The target is an Hpt domain-containing protein from Nocardioides.

Target sequence: MTAIPGGTSAVDTAVLDDLGRQLGAREEAEEILQMLLDSLEERLRALLQAERDGDAEVLRRVAHSLRSTSYQMGSVVLAGAAGRVEQGQADAESVLPVARAAEAEWRAWLAG

Starting antibody Fv, with heavy chain (HC) and light chain (LC) each numbered sequentially: VH: QVQLVQSGAEVKKPGSSVKVSCKASGGLFRFFIISWVRQAPGQGLEWMGGILSILDMTNYAQKFQGRVTITADESTSTAYMELSSLRSEDTAVYYCARSLLAPSSDNAVVWGQGTTVTVSS VL: QSVLTQPPSVSEAPRQRVTISCSGSSSNFGDYDVNWYQQLPGKAPKLLIYYNNYRLSGVSDRFSGSKSGTSASLAISGLQSEDEADYYCAAQERYSIPMVFGGGTQLTVL

The predicted pose of the binder on its target:
Amino acid sequence: MTAIPGGTSAVDTAVLDDLGRQLGAREEAEEILQMLLDSLEERLRALLQAERDGDAEVLRRVAHSLRSTSYQMGSVVLAGAAGRVEQGQADAESVLPVARAAEAEWRAWLAG
Amino acid sequence: QVQLVQSGAEVKKPGSSVKVSCKASGGLFRFFIISWVRQAPGQGLEWMGGILSILDMTNYAQKFQGRVTITADESTSTAYMELSSLRSEDTAVYYCARSLLAPSSDNAVVWGQGTTVTVSS
Amino acid sequence: QSVLTQPPSVSEAPRQRVTISCSGSSSNFGDYDVNWYQQLPGKAPKLLIYYNNYRLSGVSDRFSGSKSGTSASLAISGLQSEDEADYYCAAQERYSIPMVFGGGTQLTVL
Repeated sequence: MTAIPGGTSAVDTAVLDDLGRQLGAREEAEEILQMLLDSLEERLRALLQAERDGDAEVLRRVAHSLRSTSYQMGSVVLAGAAGRVEQGQADAESVLPVARAAEAEWRAWLAG
Repeated sequence: QVQLVQSGAEVKKPGSSVKVSCKASGGLFRFFIISWVRQAPGQGLEWMGGILSILDMTNYAQKFQGRVTITADESTSTAYMELSSLRSEDTAVYYCARSLLAPSSDNAVVWGQGTTVTVSS
Repeated sequence: QSVLTQPPSVSEAPRQRVTISCSGSSSNFGDYDVNWYQQLPGKAPKLLIYYNNYRLSGVSDRFSGSKSGTSASLAISGLQSEDEADYYCAAQERYSIPMVFGGGTQLTVL
């Protein structure tokens, strides 16, 4: 039986650690993650704007991009939230609290 | 060792398009920036654009905005550069290059062998 | 967009030292990391120096890079005839895809 550490995690940091090992240095994973974080606000803004505009094709593309990048950087939870928006099952605003949680955990990994 | 292998030379007419491929070996394709750089005969190096597929990010030099499209296929570890509305001044050698992100790595920037594109009537 | 200025040509005698400059037109040049490339006649460019002053493994220690807040330099000591080439600086803002090349410097060893 595998015990889950206390609390629910928005980011699986083992994915980030493994990325660093695959790339040969933690710093390579840090650079990629920093680029994601620097773009995150714009990605969220684009998602909200596409929904406000009623532009279903742009909404789907932006949600898909966020889902894929979140999954690859260790946030299955944020990828899931973005996926529900992509599939028309949730409003774009539903992504925001999950994105804030993932952002905090991603920044903690960068610091540590 | 990582290698970038580009598609072969092309001769094109003005007004047409060219699509050059750049296949990477060595794995981890989605984690590196693939840049496209060209060099016209007797001229310097000119960055055209780049892609980082893990983040679904592309950027283009302003000079080429609207004429260049850079894409990637992660399943084949291949990047593509398509340049449209070709003119004679687009005659050049086109290189792809894989970029390092962090200084603590001894990994080198790796260049493809170059693809000569000749635009003539 | 930044423009990188290099002297079009430099020359120096064998066994001497030469420095090739690279200066940015942007006031924020200090935020950029600089690479240096050697291009021998008829060949693809070859990386020598990355991240301002890190020498690529296998590159002779006669090559060194440096950067101030306003410019970068490539120094070559102990000049040899095989060092005759074009040299390019390239700059990239950290955590960014865009980059820019200098115009290139033709080195002649007299």

Every structure and binding outcome here comes from computation, and none has been measured.

## Trial 1: HC 30 and LC 95

We begin with HC Arg30Tyr and LC Tyr95Trp, and the pair ranks lower than the starting design, our first reference. In CDR-H1, the arginine's hydrogen bond to target Gln72 gives way to a tyrosine that rests against Gln72 and bonds to Ser68. In CDR-L3, tryptophan touches target Glu31 and Gln34, as tyrosine does. Either replacement could be responsible, and we keep neither.

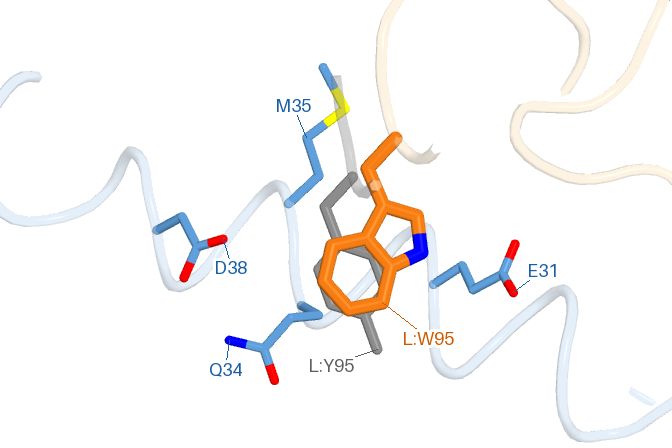
LC Tyr95Trp, with the old side chain in gray, the new one in orange, and target Glu31, Gln34, Met35 and Asp38 in blue. The close-ups each come from a single predicted structure, whose polar contacts are dashed; the text counts only contacts that most of the models share.

## Trial 2: HC 54

HC Ile54Lys comes out far behind in the prediction. The CDR-H2 isoleucine lies against target Gln72, whereas the lysine variant cannot be placed reliably on the target. With no new contacts to read, we can only infer that a long, charged side chain suits this spot poorly.

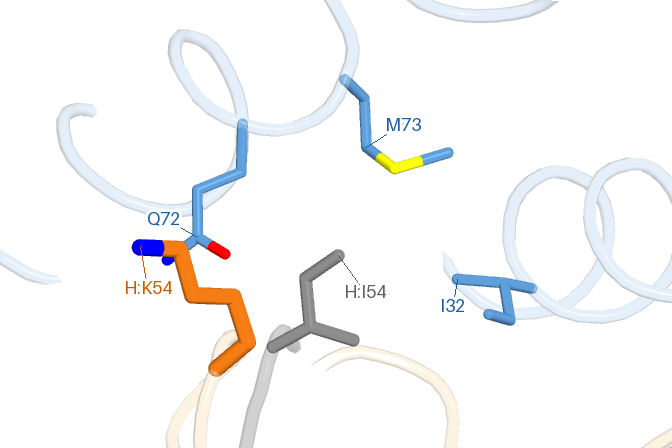
HC Ile54Lys laid onto the reference pose, near target Ile32, Gln72 and Met73.

## Trial 3: HC 31

Next is HC Phe31Val, which underperforms in silico. This CDR-H1 phenylalanine sits against a hydrophobic patch formed by target Leu19, Leu23 and Ile32. Valine gives up those contacts and makes a backbone hydrogen bond to target Gln72. The pose shifts, and HC Ala102 leaves target Glu27 and Glu28. Valine is probably too small to cover the patch.

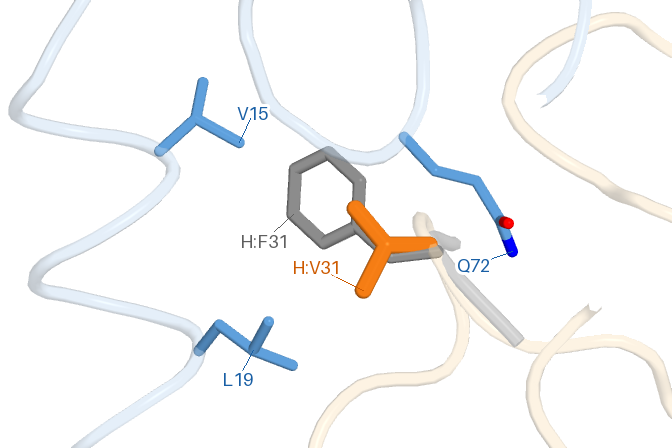
HC Phe31Val with target Val15, Leu19 and Gln72, the old binder laid onto the new pose.

## Trial 4: HC 28 and LC 95

For HC Leu28Tyr together with LC Tyr95Phe, the predicted effect is negative. In CDR-H1, leucine touches target Gln22 and Leu23, but tyrosine keeps only Gln22, and HC Phe32 also loses Leu23. The new LC phenylalanine retains target Glu31 but not Gln34. Contacts thin out at both sites, so we cannot assign the cost to either.

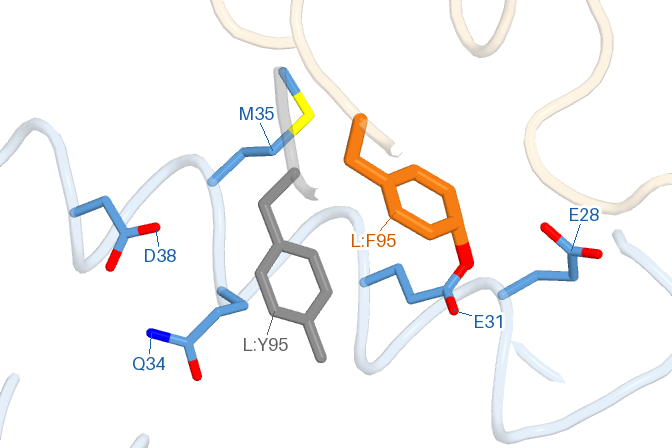
LC Tyr95Phe beside target Glu28, Glu31, Gln34, Met35 and Asp38.

## Trial 5: LC 95

LC Tyr95Leu comes out ahead in the prediction and becomes the reference. Leucine meets the same target residues as tyrosine, Glu31 and Gln34. Elsewhere, HC Leu101 gains target Met35, while HC Leu28 and Phe32 lose target Leu23 and HC Ala102 loses target Glu27.

This mixed exchange does not clearly explain the gain. A smaller aliphatic side chain may settle more easily against this helix, which would fit the tryptophan and phenylalanine results, although neither was tried alone.

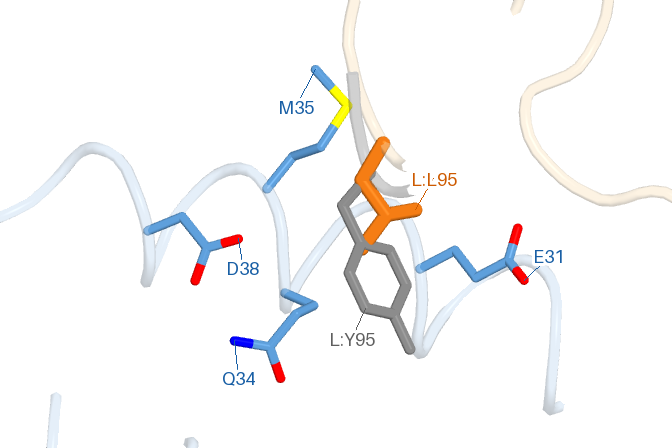
LC Tyr95Leu with target Glu31, Gln34, Met35 and Asp38.

## Trial 6: HC 31

HC Phe31Trp ranks far lower than the new reference. Tryptophan reaches target Leu19, Leu23 and Ile32 just as phenylalanine does, so the contacts alone offer no explanation. Taken with the valine result, this suggests a patch that is particular about size and shape, where a bulkier ring can touch the same neighbours yet fit less well.

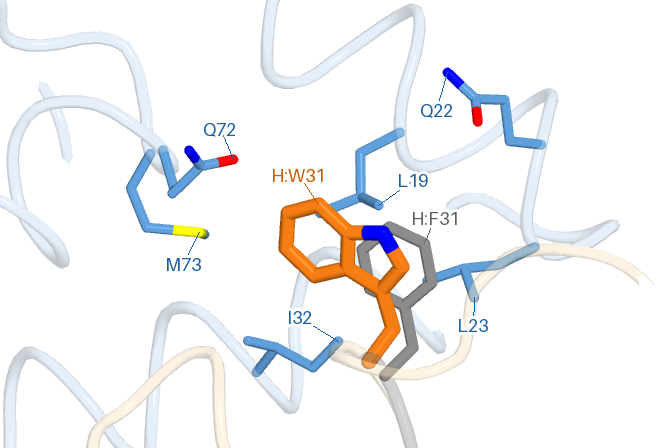
HC Phe31Trp among target Leu19, Gln22, Leu23, Ile32, Gln72 and Met73.

## Trial 7: HC 55

With HC Leu55Pro, the predicted effect is strongly negative. The CDR-H2 leucine nestles against target Ile32, Met35 and Leu36, and its backbone hydrogen-bonds to Arg43. The variant adopts a different pose, with proline against target Tyr71. Proline has less reach and restricts the backbone, and either property could undo the original arrangement.

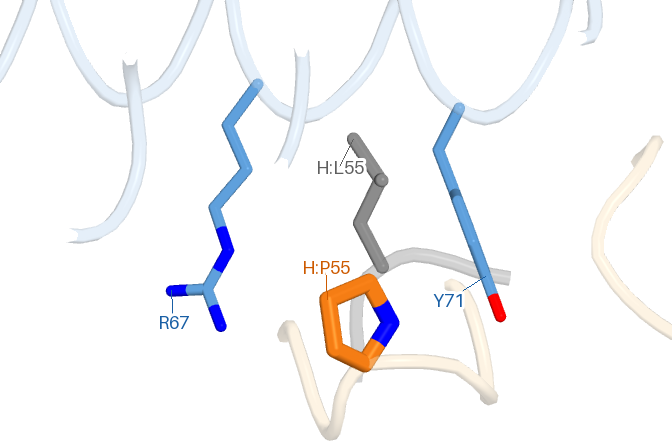
HC Leu55Pro near target Arg67 and Tyr71, the old binder laid onto the new pose.

## Trial 8: HC 54

HC Ile54Val outperforms the reference in silico, and we carry it forward alongside LC Leu95. In the outgoing reference, isoleucine touches target Gln72 and Met73. Valine keeps Gln72, drops Met73 and adds a backbone hydrogen bond to target Thr69. HC Leu28 and Phe32 regain target Leu23, and LC Leu95 reaches target Met35.

Removing a little bulk plausibly lets the loop sit closer. Unlike lysine, valine also preserves the nonpolar, branched character of the position.

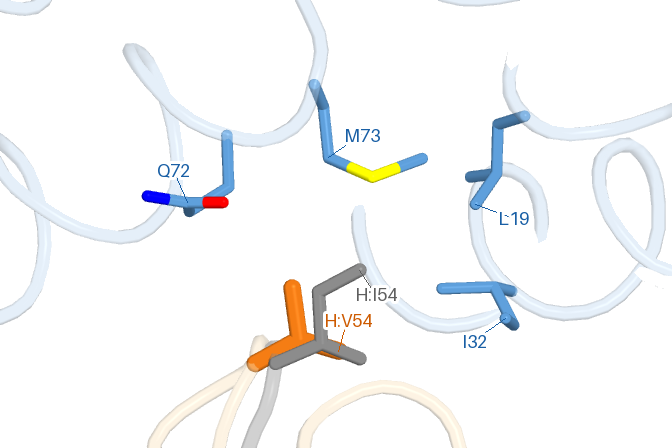
HC Ile54Val beside target Leu19, Ile32, Gln72 and Met73.

## Trial 9: HC 102 and 103

Now HC Ala102Arg and HC Pro103Gln arrive together in CDR-H3. The design ranks higher, and both join the reference. Alanine touches target Glu27 and Glu31, with a backbone hydrogen bond to Glu31; arginine simply lies against Glu31. At HC 103, a glancing contact with target Glu27 becomes an equally faint one with Glu28. Next door, HC Ser104 gains a backbone hydrogen bond to target Glu28.

A positive charge should suit this acidic stretch, though we see no salt bridge, and removing proline may free the loop to adjust. The credit belongs to the pair.

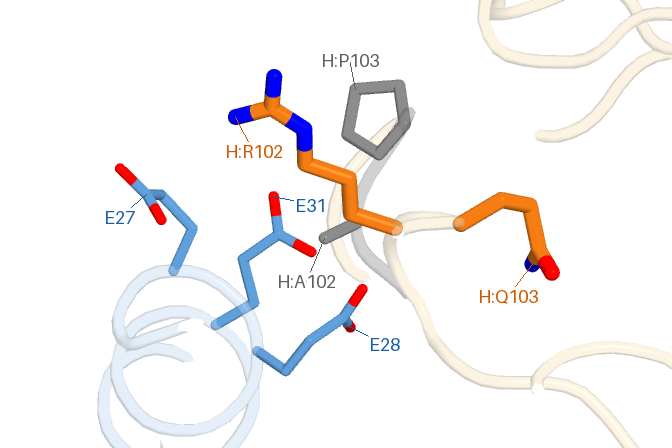
HC Ala102Arg and Pro103Gln with target Glu27, Glu28 and Glu31.

## Trial 10: HC 30 and 57

HC Arg30Ile with HC Met57Ile comes out about level in the prediction, so the reference stays. Isoleucine at HC 30 still touches target Gln72 but cannot make the arginine's hydrogen bond. In CDR-H2, either residue at HC 57 contacts target Met35. The hydrogen bond looks dispensable, unless one replacement is offsetting the other.

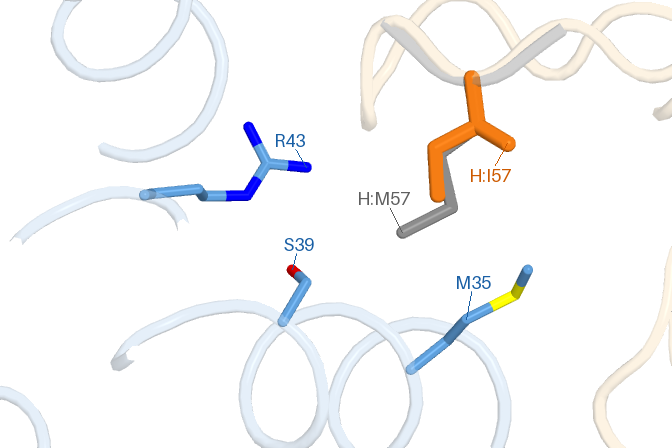
HC Met57Ile near target Met35, Ser39 and Arg43.

## Trial 11: HC 28

HC Leu28Asn underperforms by a wide margin in silico. Leucine's contact with target Gln22 and Leu23 is traded for a hydrogen bond to Gln22. The losses then spread: HC Phe32 leaves target Leu23, HC Val54 loses its bond to target Thr69, and HC Leu100 leaves target Glu28. A small polar side chain seems a poor substitute for leucine's nonpolar surface, which may help seat the neighbouring loops.

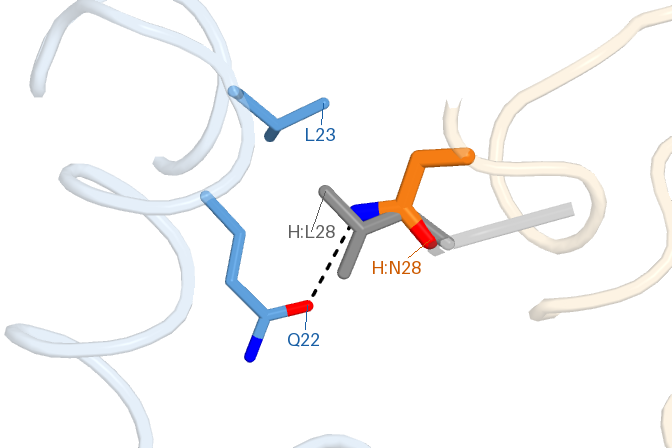
HC Leu28Asn beside target Gln22 and Leu23.

## Trial 12: HC 52 and 55

The combination of HC Leu52Phe and HC Leu55Ser ranks far lower. In the reference, HC Leu52 only grazes target Met35, while HC Leu55 engages target Ile32, Met35, Leu36 and Arg43. The variant yields no trustworthy binding arrangement. Losing the hydrophobic side chain at HC 55 is a plausible cause, consistent with the proline result, but phenylalanine could also crowd CDR-H2.

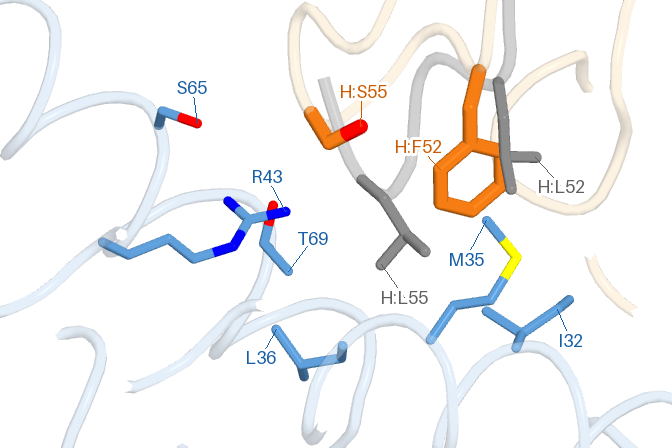
HC Leu55Ser and Leu52Phe laid onto the reference pose, with target Ile32, Met35, Leu36, Arg43, Ser65 and Thr69.

## Trial 13: LC 54

For LC Tyr54Lys, the predicted effect is roughly neutral, and we keep the tyrosine. Neither residue at this CDR-L2 position makes lasting contact with the target, which probably explains why even a change of charge matters so little.

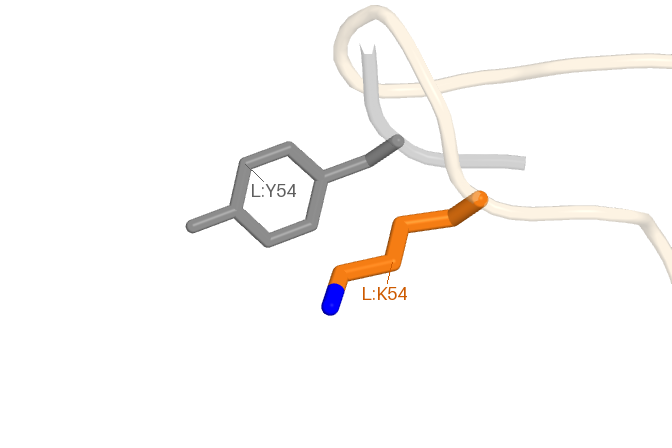
LC Tyr54Lys, with no target residue close enough to be drawn.

## Trial 14: HC 104

HC Ser104Leu ranks about the same as the reference and is not adopted. Serine hydrogen-bonds to target Glu28 through both backbone and side chain. Leucine retains the backbone bond and leans on target Ala25 and Glu27. Target Glu28 also gains backbone bonds from HC Leu101 and Gln103, and contact with HC Arg102. Notice that added contacts need not lift a design; here they may merely compensate for the lost hydroxyl.

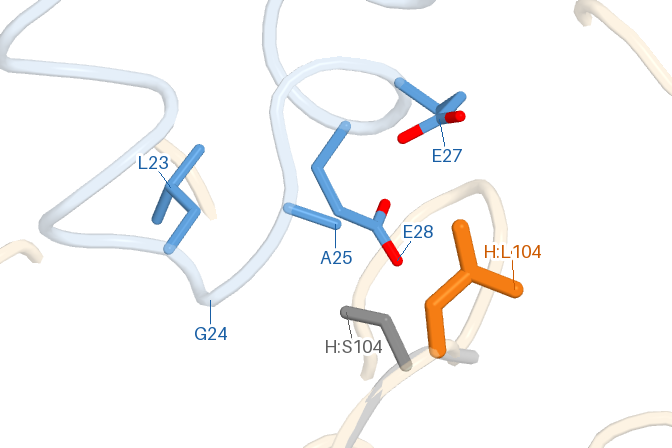
HC Ser104Leu near target Leu23, Gly24, Ala25, Glu27 and Glu28.

## Trial 15: HC 33

HC Ile33Val performs on a par with the reference in silico, so isoleucine stays. Neither side chain at this CDR-H1 position consistently reaches the target. HC Ser104 loses its backbone hydrogen bond to target Glu28, apparently at little cost.

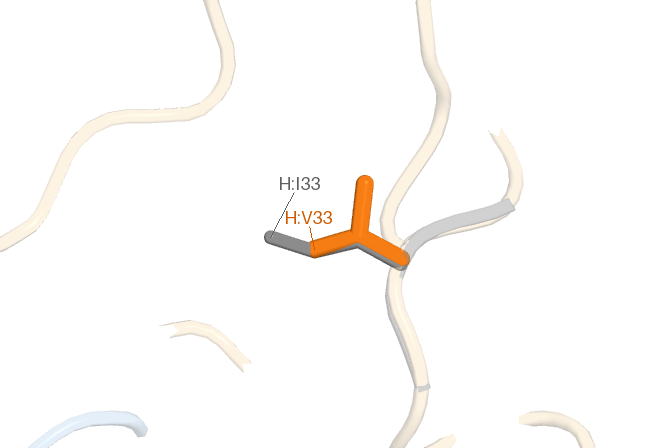
HC Ile33Val, with no target residue near enough to show.

## Trial 16: HC 56 and 102

Together, HC Asp56Glu and HC Arg102Val come out far behind in the prediction. In CDR-H2, glutamate preserves aspartate's contact and hydrogen bond with target Ser65. Valine keeps target Glu31 and adds Glu27 and Glu28, including a backbone bond to Glu28. However, HC Ser104 loses its bonds to that same glutamate, and HC Phe32 loses target Leu23.

Removing a positive charge beside the acidic stretch may be costly, but the longer side chain at HC 56 could contribute too.

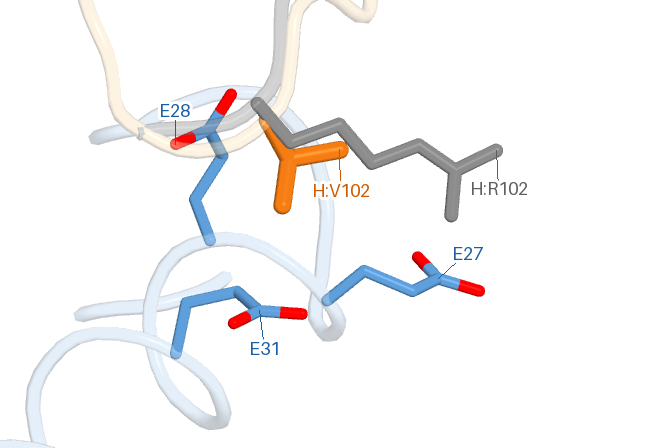
HC Arg102Val with target Glu27, Glu28 and Glu31.

## Trial 17: HC 100

HC Leu100Ile ranks lower, leaving the reference unchanged. The CDR-H3 leucine rests against target Glu28, whereas isoleucine holds no stable contact. HC Arg30 also stops lying against target Gln72, HC Val54 loses its bond to target Thr69, and HC Ser104 loses its side-chain bond to target Glu28. Since leucine and isoleucine are isomers, the likely cause is shape, with branching nearer the backbone disturbing how the loop sits.

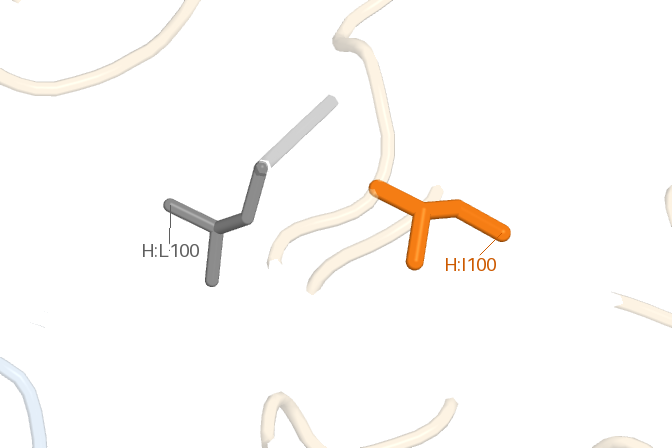
HC Leu100Ile, the old binder laid onto the new pose, with no target residue close enough to be drawn.

## What the predictions favor

The best design overall is the reference from trial 9, carrying LC Tyr95Leu, HC Ile54Val, HC Ala102Arg and HC Pro103Gln. It ranks far higher than the start, and its interface is predicted with confidence.

Final design: VH: QVQLVQSGAEVKKPGSSVKVSCKASGGLFRFFIISWVRQAPGQGLEWMGGILSVLDMTNYAQKFQGRVTITADESTSTAYMELSSLRSEDTAVYYCARSLLRQSSDNAVVWGQGTTVTVSS VL: QSVLTQPPSVSEAPRQRVTISCSGSSSNFGDYDVNWYQQLPGKAPKLLIYYNNYRLSGVSDRFSGSKSGTSASLAISGLQSEDEADYYCAAQERLSIPMVFGGGTQLTVL

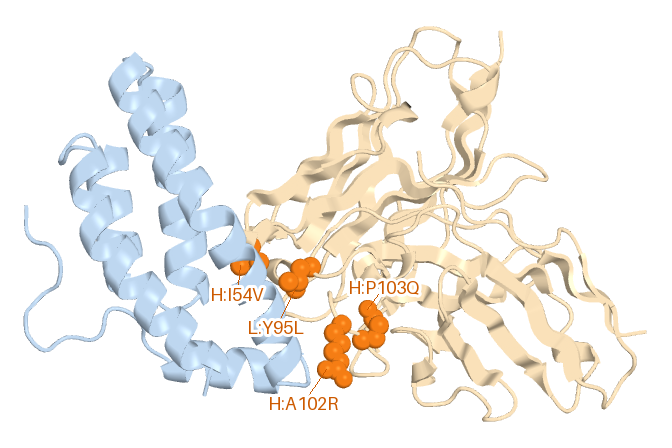
The whole final complex, with the target in pale blue, the binder in pale orange and the side chains that differ from the start as orange spheres.

So what does this target want? The predictions favor a closely fitted nonpolar core: phenylalanine at HC 31 against target Leu19, Leu23 and Ile32, and leucine at HC 55 against target Ile32, Met35 and Leu36. HC Leu28 and Phe32 cover target Leu23, while HC Met57, HC Leu101 and LC Ile97 gather around target Met35. Beside that core, modest aliphatic side chains do best, with valine at HC 54 by target Thr69 and Gln72, and leucine at LC 95 by target Glu31 and Gln34.

Facing target Glu28 and Glu31, the favored CDR-H3 keeps leucine at HC 100 and pairs arginine at HC 102 with glutamine at HC 103. HC Asp56 and Arg30 supply hydrogen bonds to target Ser65 and Gln72, respectively. There appears to be some latitude at HC 33, HC 104 and LC 54, and for isoleucines at HC 30 and 57 together.

The predictions argue against valine or tryptophan at HC 31, lysine at HC 54, asparagine at HC 28, isoleucine at HC 100, giving up the leucine at HC 55, and combining glutamate at HC 56 with valine at HC 102. Above all, they favor preserving the shape and nonpolar character of the core over simply collecting more contacts.